Designing a nanobody against a Gemmata helix-turn-helix protein

How can one binder suit a surface where oily side chains lie beside charged ones? Leucine, phenylalanine and methionine favor being covered, while arginine and lysine need water or a polar partner. A site on a helix-turn-helix domain-containing protein from Gemmata poses this problem for a nanobody of 121 residues.

The target sequence is: MPTVPQIPLPAGDRWMQTRELAQLFGLNAETINRWRRTGRLKGYPVGKMFWYKRSDVNVLLEAMKLPTI

The starting nanobody is: EVQLVESGGGTVQPGGSLRLSCEVSGTISTILSSGWDRQAPGKQRELVATIYILGKTKYADSVKGRFAISRDKDKNTVYLEMNNLKPEDTAVYYCDVLWVDSGSGDWYRSWGQGTQVTVSS

A model of the two together, with the target as the first chain:
Amino acid sequence: MPTVPQIPLPAGDRWMQTRELAQLFGLNAETINRWRRTGRLKGYPVGKMFWYKRSDVNVLLEAMKLPTI
Amino acid sequence: EVQLVESGGGTVQPGGSLRLSCEVSGTISTILSSGWDRQAPGKQRELVATIYILGKTKYADSVKGRFAISRDKDKNTVYLEMNNLKPEDTAVYYCDVLWVDSGSGDWYRSWGQGTQVTVSS
């Protein structure tokens, strides 16, 4: 089982990995990493991996005029 | 940046069918959604149909059941099959694309120049 960040989430939110986001957007992971590095999407490090909140992904999707998840 | 080339417009009788195509070209970009807007004279531009990267579709209520959007990922082309056309469908139809510049991560929405669809007897 992968270790998620040890930060409490509100009910209805969940953690998502970079690979899941890349598949969602149809992008390579480097574009997701660039969004993280430029502050468009907050990433949470656990070891060598980054995790993202579904709620933050939904804010980004709304900014793009895309359906939320 | 992307370039959009629409085709397939024309004049048909009520009840007729047309297939619109939009070929999307350009360097270093990823398409997050593609679809069609339309604008009739004296009216605001409205969303007709959109297909999203994972295949989810959205339609205006006025075209549900009559129009079908699809995508050929190999050709980077989006299609709109328009069936049972009505005079109310007369408009200029614009290809509508949301894309990401992979170099910057910025996203943009682009529209084509439009193709005329006329439904009249």

Every structure and every change in binding described here is a computed prediction, not a measurement. Residues are numbered sequentially along each chain, not by an antibody scheme, and the nanobody's binding loops are CDR1, CDR2 and CDR3. Each candidate adds mutations to the current lead, the best nanobody so far, and is compared with it.

Is binding impaired by isoleucine in place of Asp106? Yes, it is predicted to be severely impaired. In the starting design this CDR3 aspartate forms a salt bridge with the target's Arg40. The candidate has no reliable bound structure, but a reasonable inference is that Arg40 needs a polar partner, which isoleucine cannot be. The starting design remains the current lead.

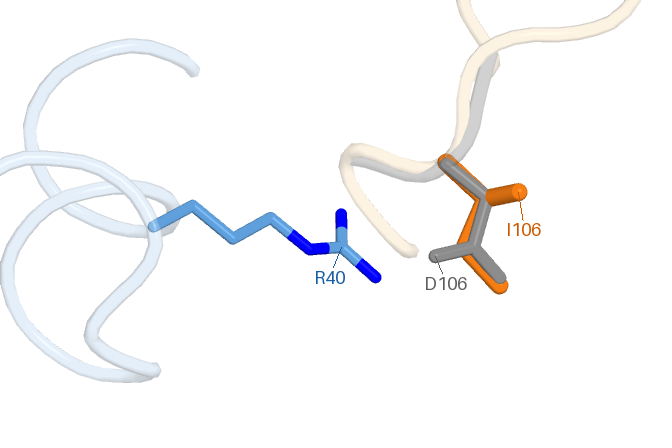
Isoleucine in place of Asp106 is overlaid on the earlier design's pose near target Arg40, with the old side chain gray, the new one orange and the target blue. Throughout, dashed lines are the polar contacts of just the one model drawn; some don't hold up in repeat predictions, and the text doesn't count them.

What's the binding verdict on glutamate in place of Leu54 with histidine in place of Asp106? Indifferent: no real change is predicted. In CDR2, Leu54 rests against target Leu24, whereas glutamate finds no lasting partner. His106 lies against target Arg40 and hydrogen-bonds to it, though the binder's Gly105 loses its backbone bond to that arginine. A hydrogen bond may be able to stand in for the salt bridge, but the two mutations could also be offsetting each other. Neither is kept.

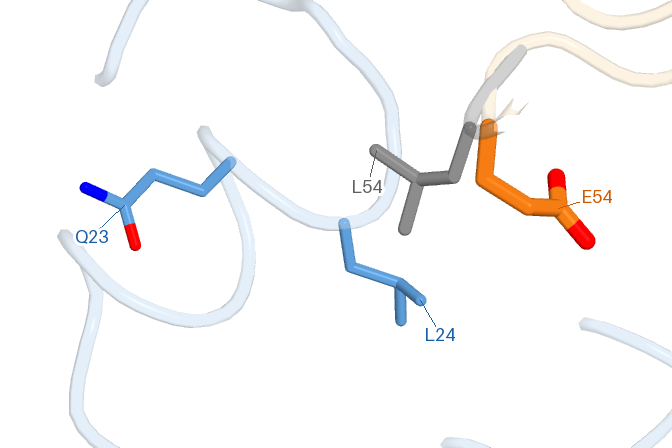
Glutamate in place of Leu54 is shown with target Gln23 and Leu24.

Does serine in place of Gly103 raise binding? It doesn't; predicted binding is flat. The backbone of this CDR3 glycine hydrogen-bonds to target Arg34, while serine only grazes that residue. The bond therefore seems to contribute little, and glycine stays.

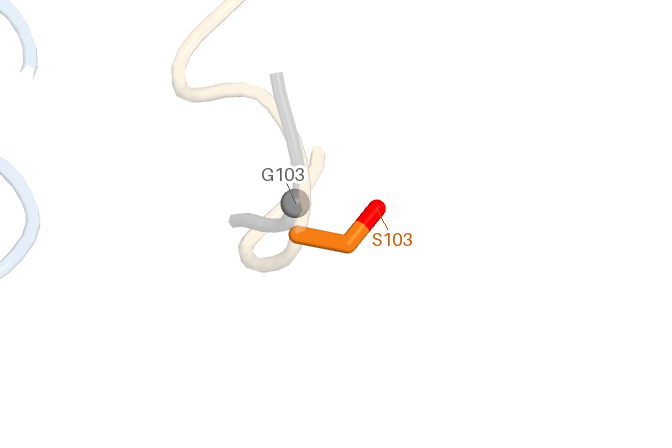
Serine in place of Gly103 is shown, with no target residue near enough to draw.

If we introduce methionine in place of Leu98, should we expect the binder to improve? No, expect a decline. Leu98, in CDR3, sits against target Met64 and Leu66. Methionine is also hydrophobic, but longer and more flexible, so shape may matter here. The candidate cannot be placed on the target with confidence, which leaves that idea unchecked, and leucine stays.

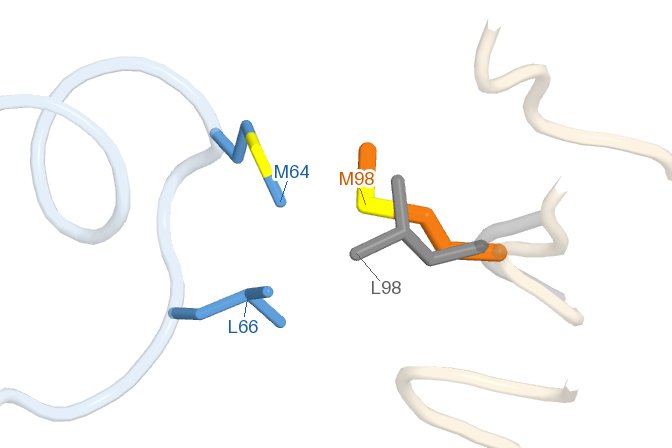
Methionine in place of Leu98 appears beside target Met64 and Leu66.

Is binding worse or better with glycine in place of Leu32 and proline in place of Ile53? Worse, by prediction. Leu32 in CDR1 reaches target Phe25, Met64 and Leu66, and Ile53 in CDR2 also meets that phenylalanine. Glycine removes a side chain and proline constrains the backbone, so either could disturb this hydrophobic cluster. No dependable structure shows what happens, and both are dropped.

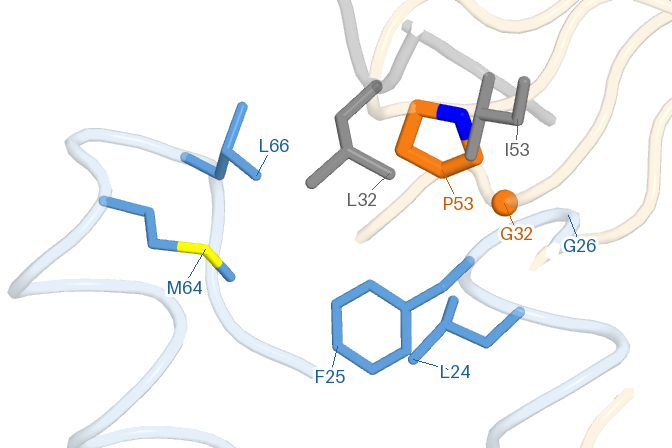
Glycine in place of Leu32 and proline in place of Ile53 are shown with target Leu24, Phe25, Gly26, Met64 and Leu66.

What would you expect from aspartate in place of Ser102? Expect stronger binding. Ser102, in CDR3, only brushes target Thr31 and Arg34, whereas Asp102 hydrogen-bonds to that arginine through its own backbone. A negative charge may also suit this positive neighborhood, although no salt bridge appears. This candidate becomes the current lead.

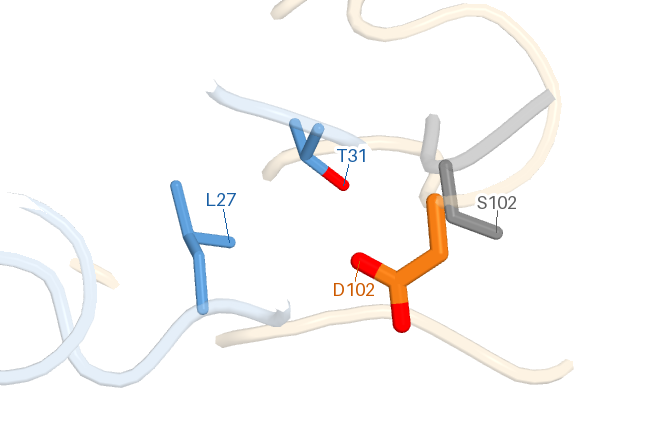
Aspartate in place of Ser102 is shown with target Leu27 and Thr31.

Is binding impaired by serine in place of Thr30 with tryptophan in place of Leu54? Not at all; it is predicted to be enhanced. In CDR1, Ser30 keeps threonine's contact with target Leu27 and adds a hydrogen bond to the backbone of target Phe25. Where Leu54 meets only target Leu24, the broad tryptophan spans target Leu24, Leu61 and Ile69 and hydrogen-bonds to the backbone of the first.

Elsewhere, the binder's Asp102 gains contact with target Leu27 and hydrogen bonds to target Asn28, while its Arg109 loses a bond to the backbone of target Met64. Either mutation could account for the gain, and both pass into the current lead.

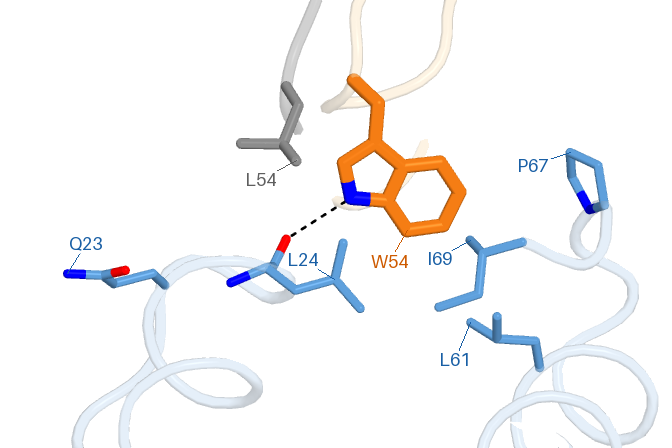
Tryptophan in place of Leu54 appears among target Gln23, Leu24, Leu61, Pro67 and Ile69.

What's the binding verdict on valine in place of Ser30 with aspartate in place of Ser104? Unfavorable: weaker binding is predicted. Valine still touches target Leu27 but has no hydroxyl, and the bond to the target's Phe25 backbone disappears. In CDR3, Asp104 makes a backbone hydrogen bond to target Arg34, which serine only skims, but the binder's Asp102 loses its hold on target Leu27 and Asn28. The losses apparently outweigh several gains elsewhere, and the pair is set aside.

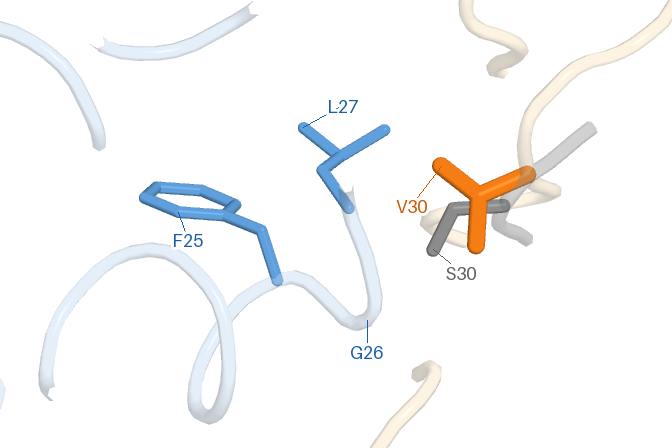
Valine in place of Ser30 is shown with target Phe25, Gly26 and Leu27.

Does lysine in place of Trp107 raise binding? It doesn't; it lowers predicted binding sharply. This CDR3 tryptophan lies across target Arg40, Leu60 and Met64, and lysine retains only the methionine. A slim, positive side chain is probably a poor substitute for a wide ring next to an arginine. The binder's Ser30 and Asp102 also lose hydrogen bonds, and Trp107 is retained.

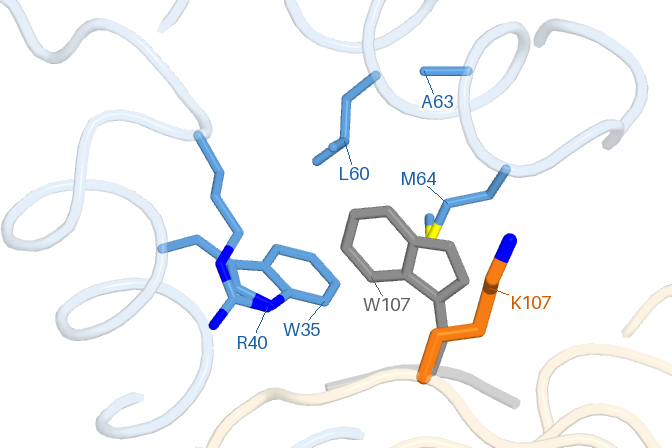
Lysine in place of Trp107 appears among target Trp35, Arg40, Leu60, Ala63 and Met64.

If we introduce threonine in place of Tyr52, should we expect the binder to improve? Yes, improvement is expected. Tyr52, in CDR2, contacts target Leu66 and Pro67, and threonine keeps only the proline. Its neighbors, however, do more: Ile53 and Trp54 gain contact with target Phe25, and Lys56 with target Pro67. The smaller residue may let the loop settle more snugly. Thr52 joins the current lead.

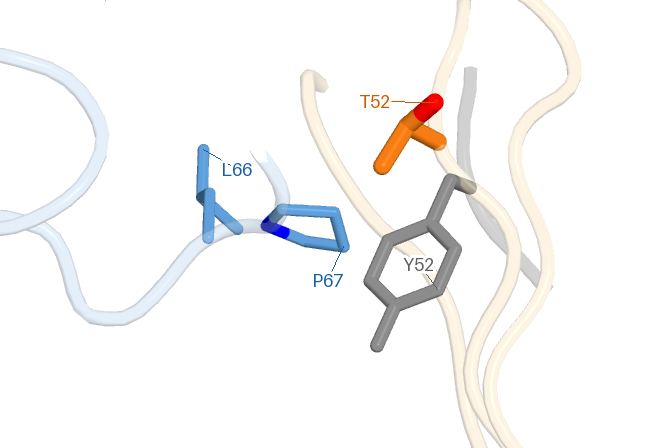
Threonine in place of Tyr52 is shown beside target Leu66 and Pro67.

Is binding worse or better with leucine in place of Trp54 and serine in place of Asp102? Worse, according to the prediction. Trp54 now covers target Leu24, Phe25, Leu61, Leu66 and Ile69, and leucine reaches only the first. Asp102 hydrogen-bonds to target Asn28 and Thr31, while serine makes no stable contact. Either loss could explain the decline, and neither reversal is kept.

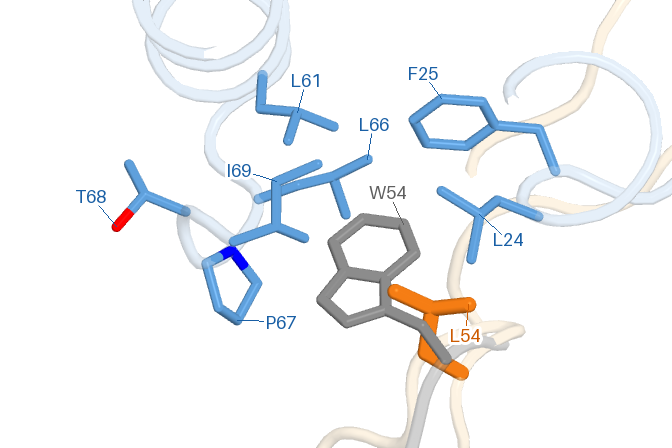
Leucine in place of Trp54 is shown with target residues including Leu24, Phe25, Leu61, Leu66 and Ile69.

What would you expect from isoleucine in place of Trp54 with leucine in place of Asp102? Expect much weaker binding. Isoleucine touches only target Leu24, and Leu102 trades aspartate's hydrogen bonds for glancing contact with target Leu27, Thr31 and Arg34. The binder's Ser30 and Val100 both lose contact with target Leu27, and Ser30 loses its hydrogen bond too. The damage seems to spread beyond the mutated positions, and the current lead stands.

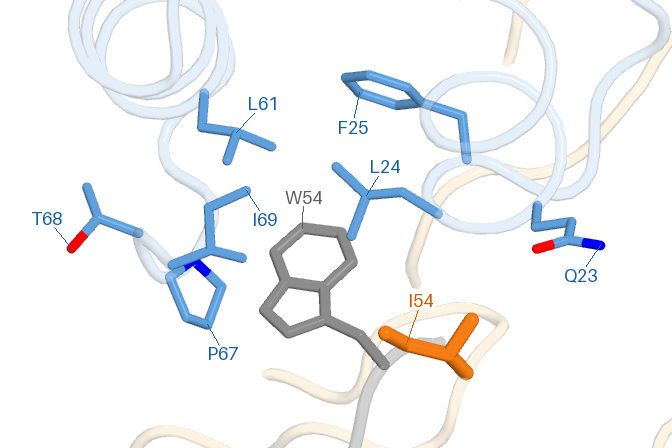
Isoleucine in place of Trp54 is shown with target residues including Leu24, Phe25, Leu61 and Ile69.

Is binding impaired by tyrosine in place of Trp99 with serine in place of Asp102? Not at all; modelled binding is enhanced. Neither aromatic residue at CDR3 position 99 has a lasting target contact, and serine gives up the bonds to target Asn28 and Thr31, so the local contacts do not explain the gain.

Elsewhere in the binder, Trp54 regains its bond to the target's Leu24 backbone, the Ser104 backbone bonds to target Arg34, and Trp107 meets target Trp35, while some CDR2 contacts with target Phe25 and Ile69 vanish. Both mutations enter the current lead. Asp102 is evidently dispensable, at least alongside Tyr99.

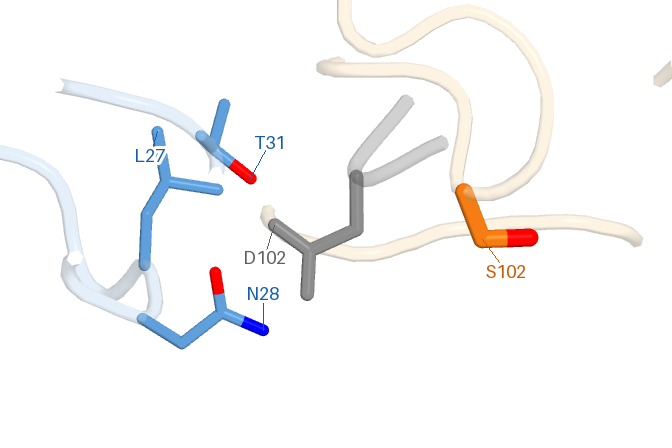
Serine in place of Asp102 appears with target Leu27, Asn28 and Thr31.

What's the binding verdict on leucine in place of Trp54 with serine in place of Gly103? Unfavorable: computed binding is weaker. Leucine still touches target Leu24 but loses the hydrogen bond to its backbone, along with the contacts to target Leu61 and Leu66. Ser103 preserves glycine's backbone bond to target Arg34. Since that serine alone makes little difference in the starting design, losing tryptophan is the likelier cause. The pair is discarded.

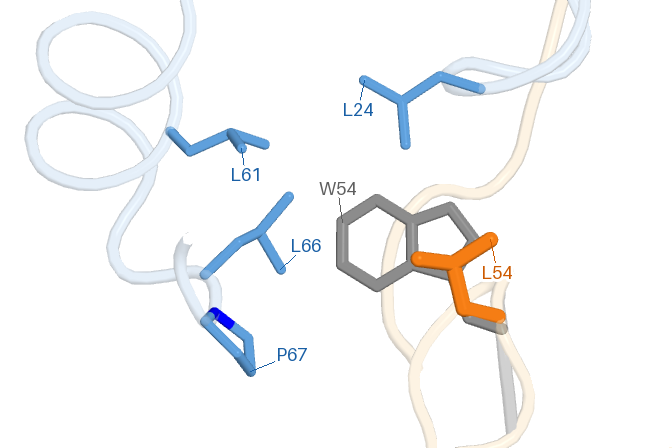
Leucine in place of Trp54 is shown with target Leu24, Leu61, Leu66 and Pro67.

Does leucine in place of Val100 raise binding? It doesn't; predicted binding falls steeply. Val100, in CDR3, rests on target Leu27. Leucine keeps that contact and adds target Trp35, while the binder's Ser30 loses touch with target Leu27. The extra carbon may crowd a tight space, though the contacts alone do not explain so large a drop. Valine stays.

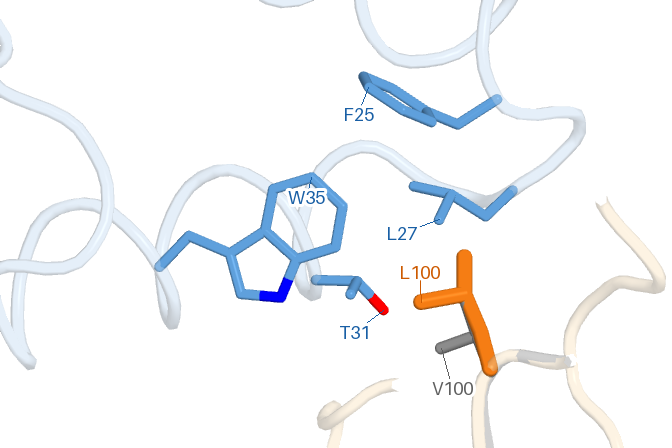
Leucine in place of Val100 appears among target Phe25, Leu27, Thr31 and Trp35.

If we introduce leucine in place of Gly103, should we expect the binder to improve? No, expect no meaningful change. Both residues bond to target Arg34 through the backbone, which requires no particular side chain. With serine also tolerated, a side chain here probably points away from the target. The current lead keeps glycine.

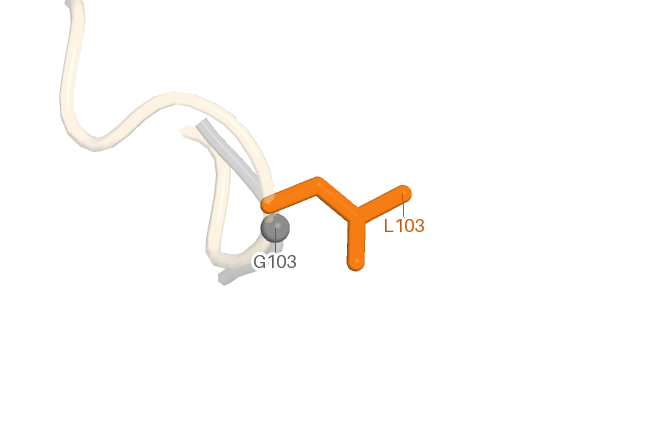
Leucine in place of Gly103 is shown, with no target residue within drawing range.

Is binding worse or better with glycine in place of Thr52 and asparagine in place of Gly105? Far worse, by prediction. Gly52 loses threonine's contact with target Pro67. In CDR3, Asn105 keeps the backbone bond to target Trp35, presses against target Thr31 and Arg34, and hydrogen-bonds to that threonine. However, the binder's Gly103 and Ser104 lose their backbone bonds to target Arg34. Asparagine may displace its loop, or glycine may loosen CDR2, and neither is kept.

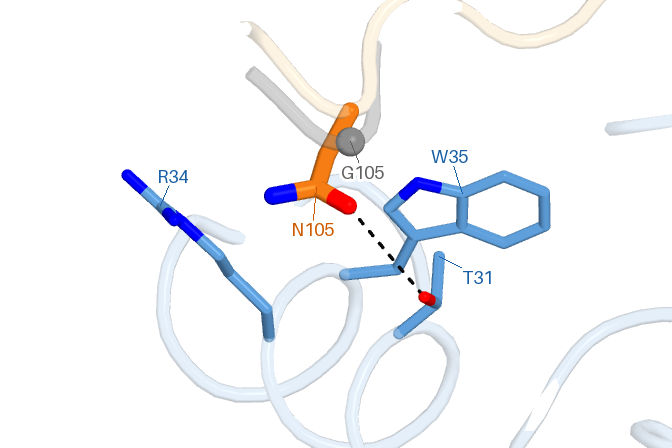
Asparagine in place of Gly105 is shown with target Thr31, Arg34 and Trp35.

What would you expect from alanine in place of Leu32 with glycine in place of Ser33? Expect far weaker binding. Leu32 bridges target Phe25, Met64 and Leu66, whereas alanine loses the methionine and scarcely reaches the other two. Its CDR1 neighbor at position 33 only grazes target Leu66, as serine or glycine. Lost hydrophobic cover is a plausible cause, though added flexibility may contribute. The current lead is unchanged.

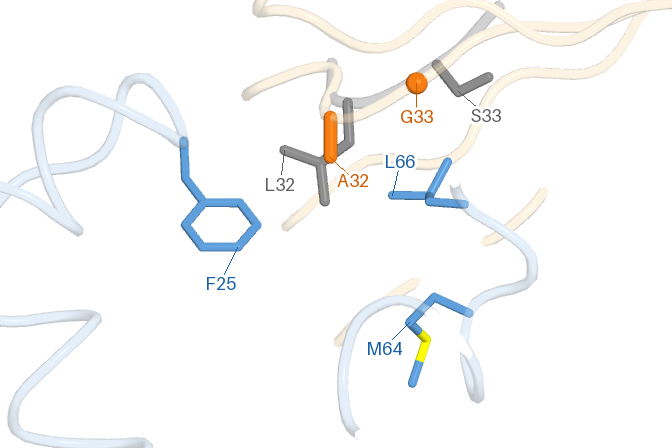
Alanine in place of Leu32 and glycine in place of Ser33 are shown with target Phe25, Met64 and Leu66.

The best design overall carries serine in place of Thr30, threonine in place of Tyr52, tryptophan in place of Leu54 and tyrosine in place of Trp99, with position 102 back at its original serine. It is predicted to bind far better than the starting nanobody, and its interface is modelled with confidence.

Its sequence is: EVQLVESGGGTVQPGGSLRLSCEVSGTISSILSSGWDRQAPGKQRELVATITIWGKTKYADSVKGRFAISRDKDKNTVYLEMNNLKPEDTAVYYCDVLYVDSGSGDWYRSWGQGTQVTVSS

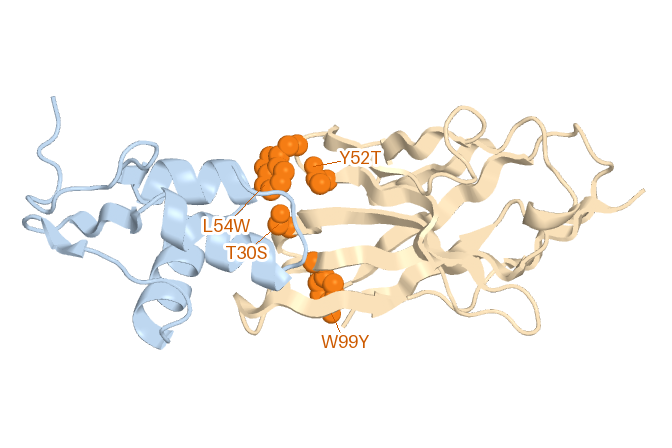
The whole final complex shows the target in pale blue and the binder in pale orange, with side chains that differ from the start as orange spheres.

For this target, the predictions favor closely fitted hydrophobic cover. The binder's Leu32 and Leu98 share target Met64 and Leu66, Leu32 also reaches target Phe25, and a compact Val100 rests on target Leu27. Broad aromatic rings suit two places: Trp54 over target Leu24, Leu61 and Leu66, and Trp107 over target Trp35, Arg40, Leu60 and Met64. At binder position 52, beside target Pro67, threonine is preferred to tyrosine.

Around this core, the favored design offers polar partners: Ser30 for the target's Phe25 backbone, Asp106 for target Arg40, and the backbone of binder residues 103 to 105 for target Arg34 and Trp35. Binder position 103 tolerates varied side chains, and position 102 need not be acidic. The predictions argue against isoleucine at 106, lysine at 107 and even modest reshaping at 98 or 100. Less directly, since the evidence comes from paired mutations, they also discourage shrinking the side chains at 32 and 54 or enlarging Gly105.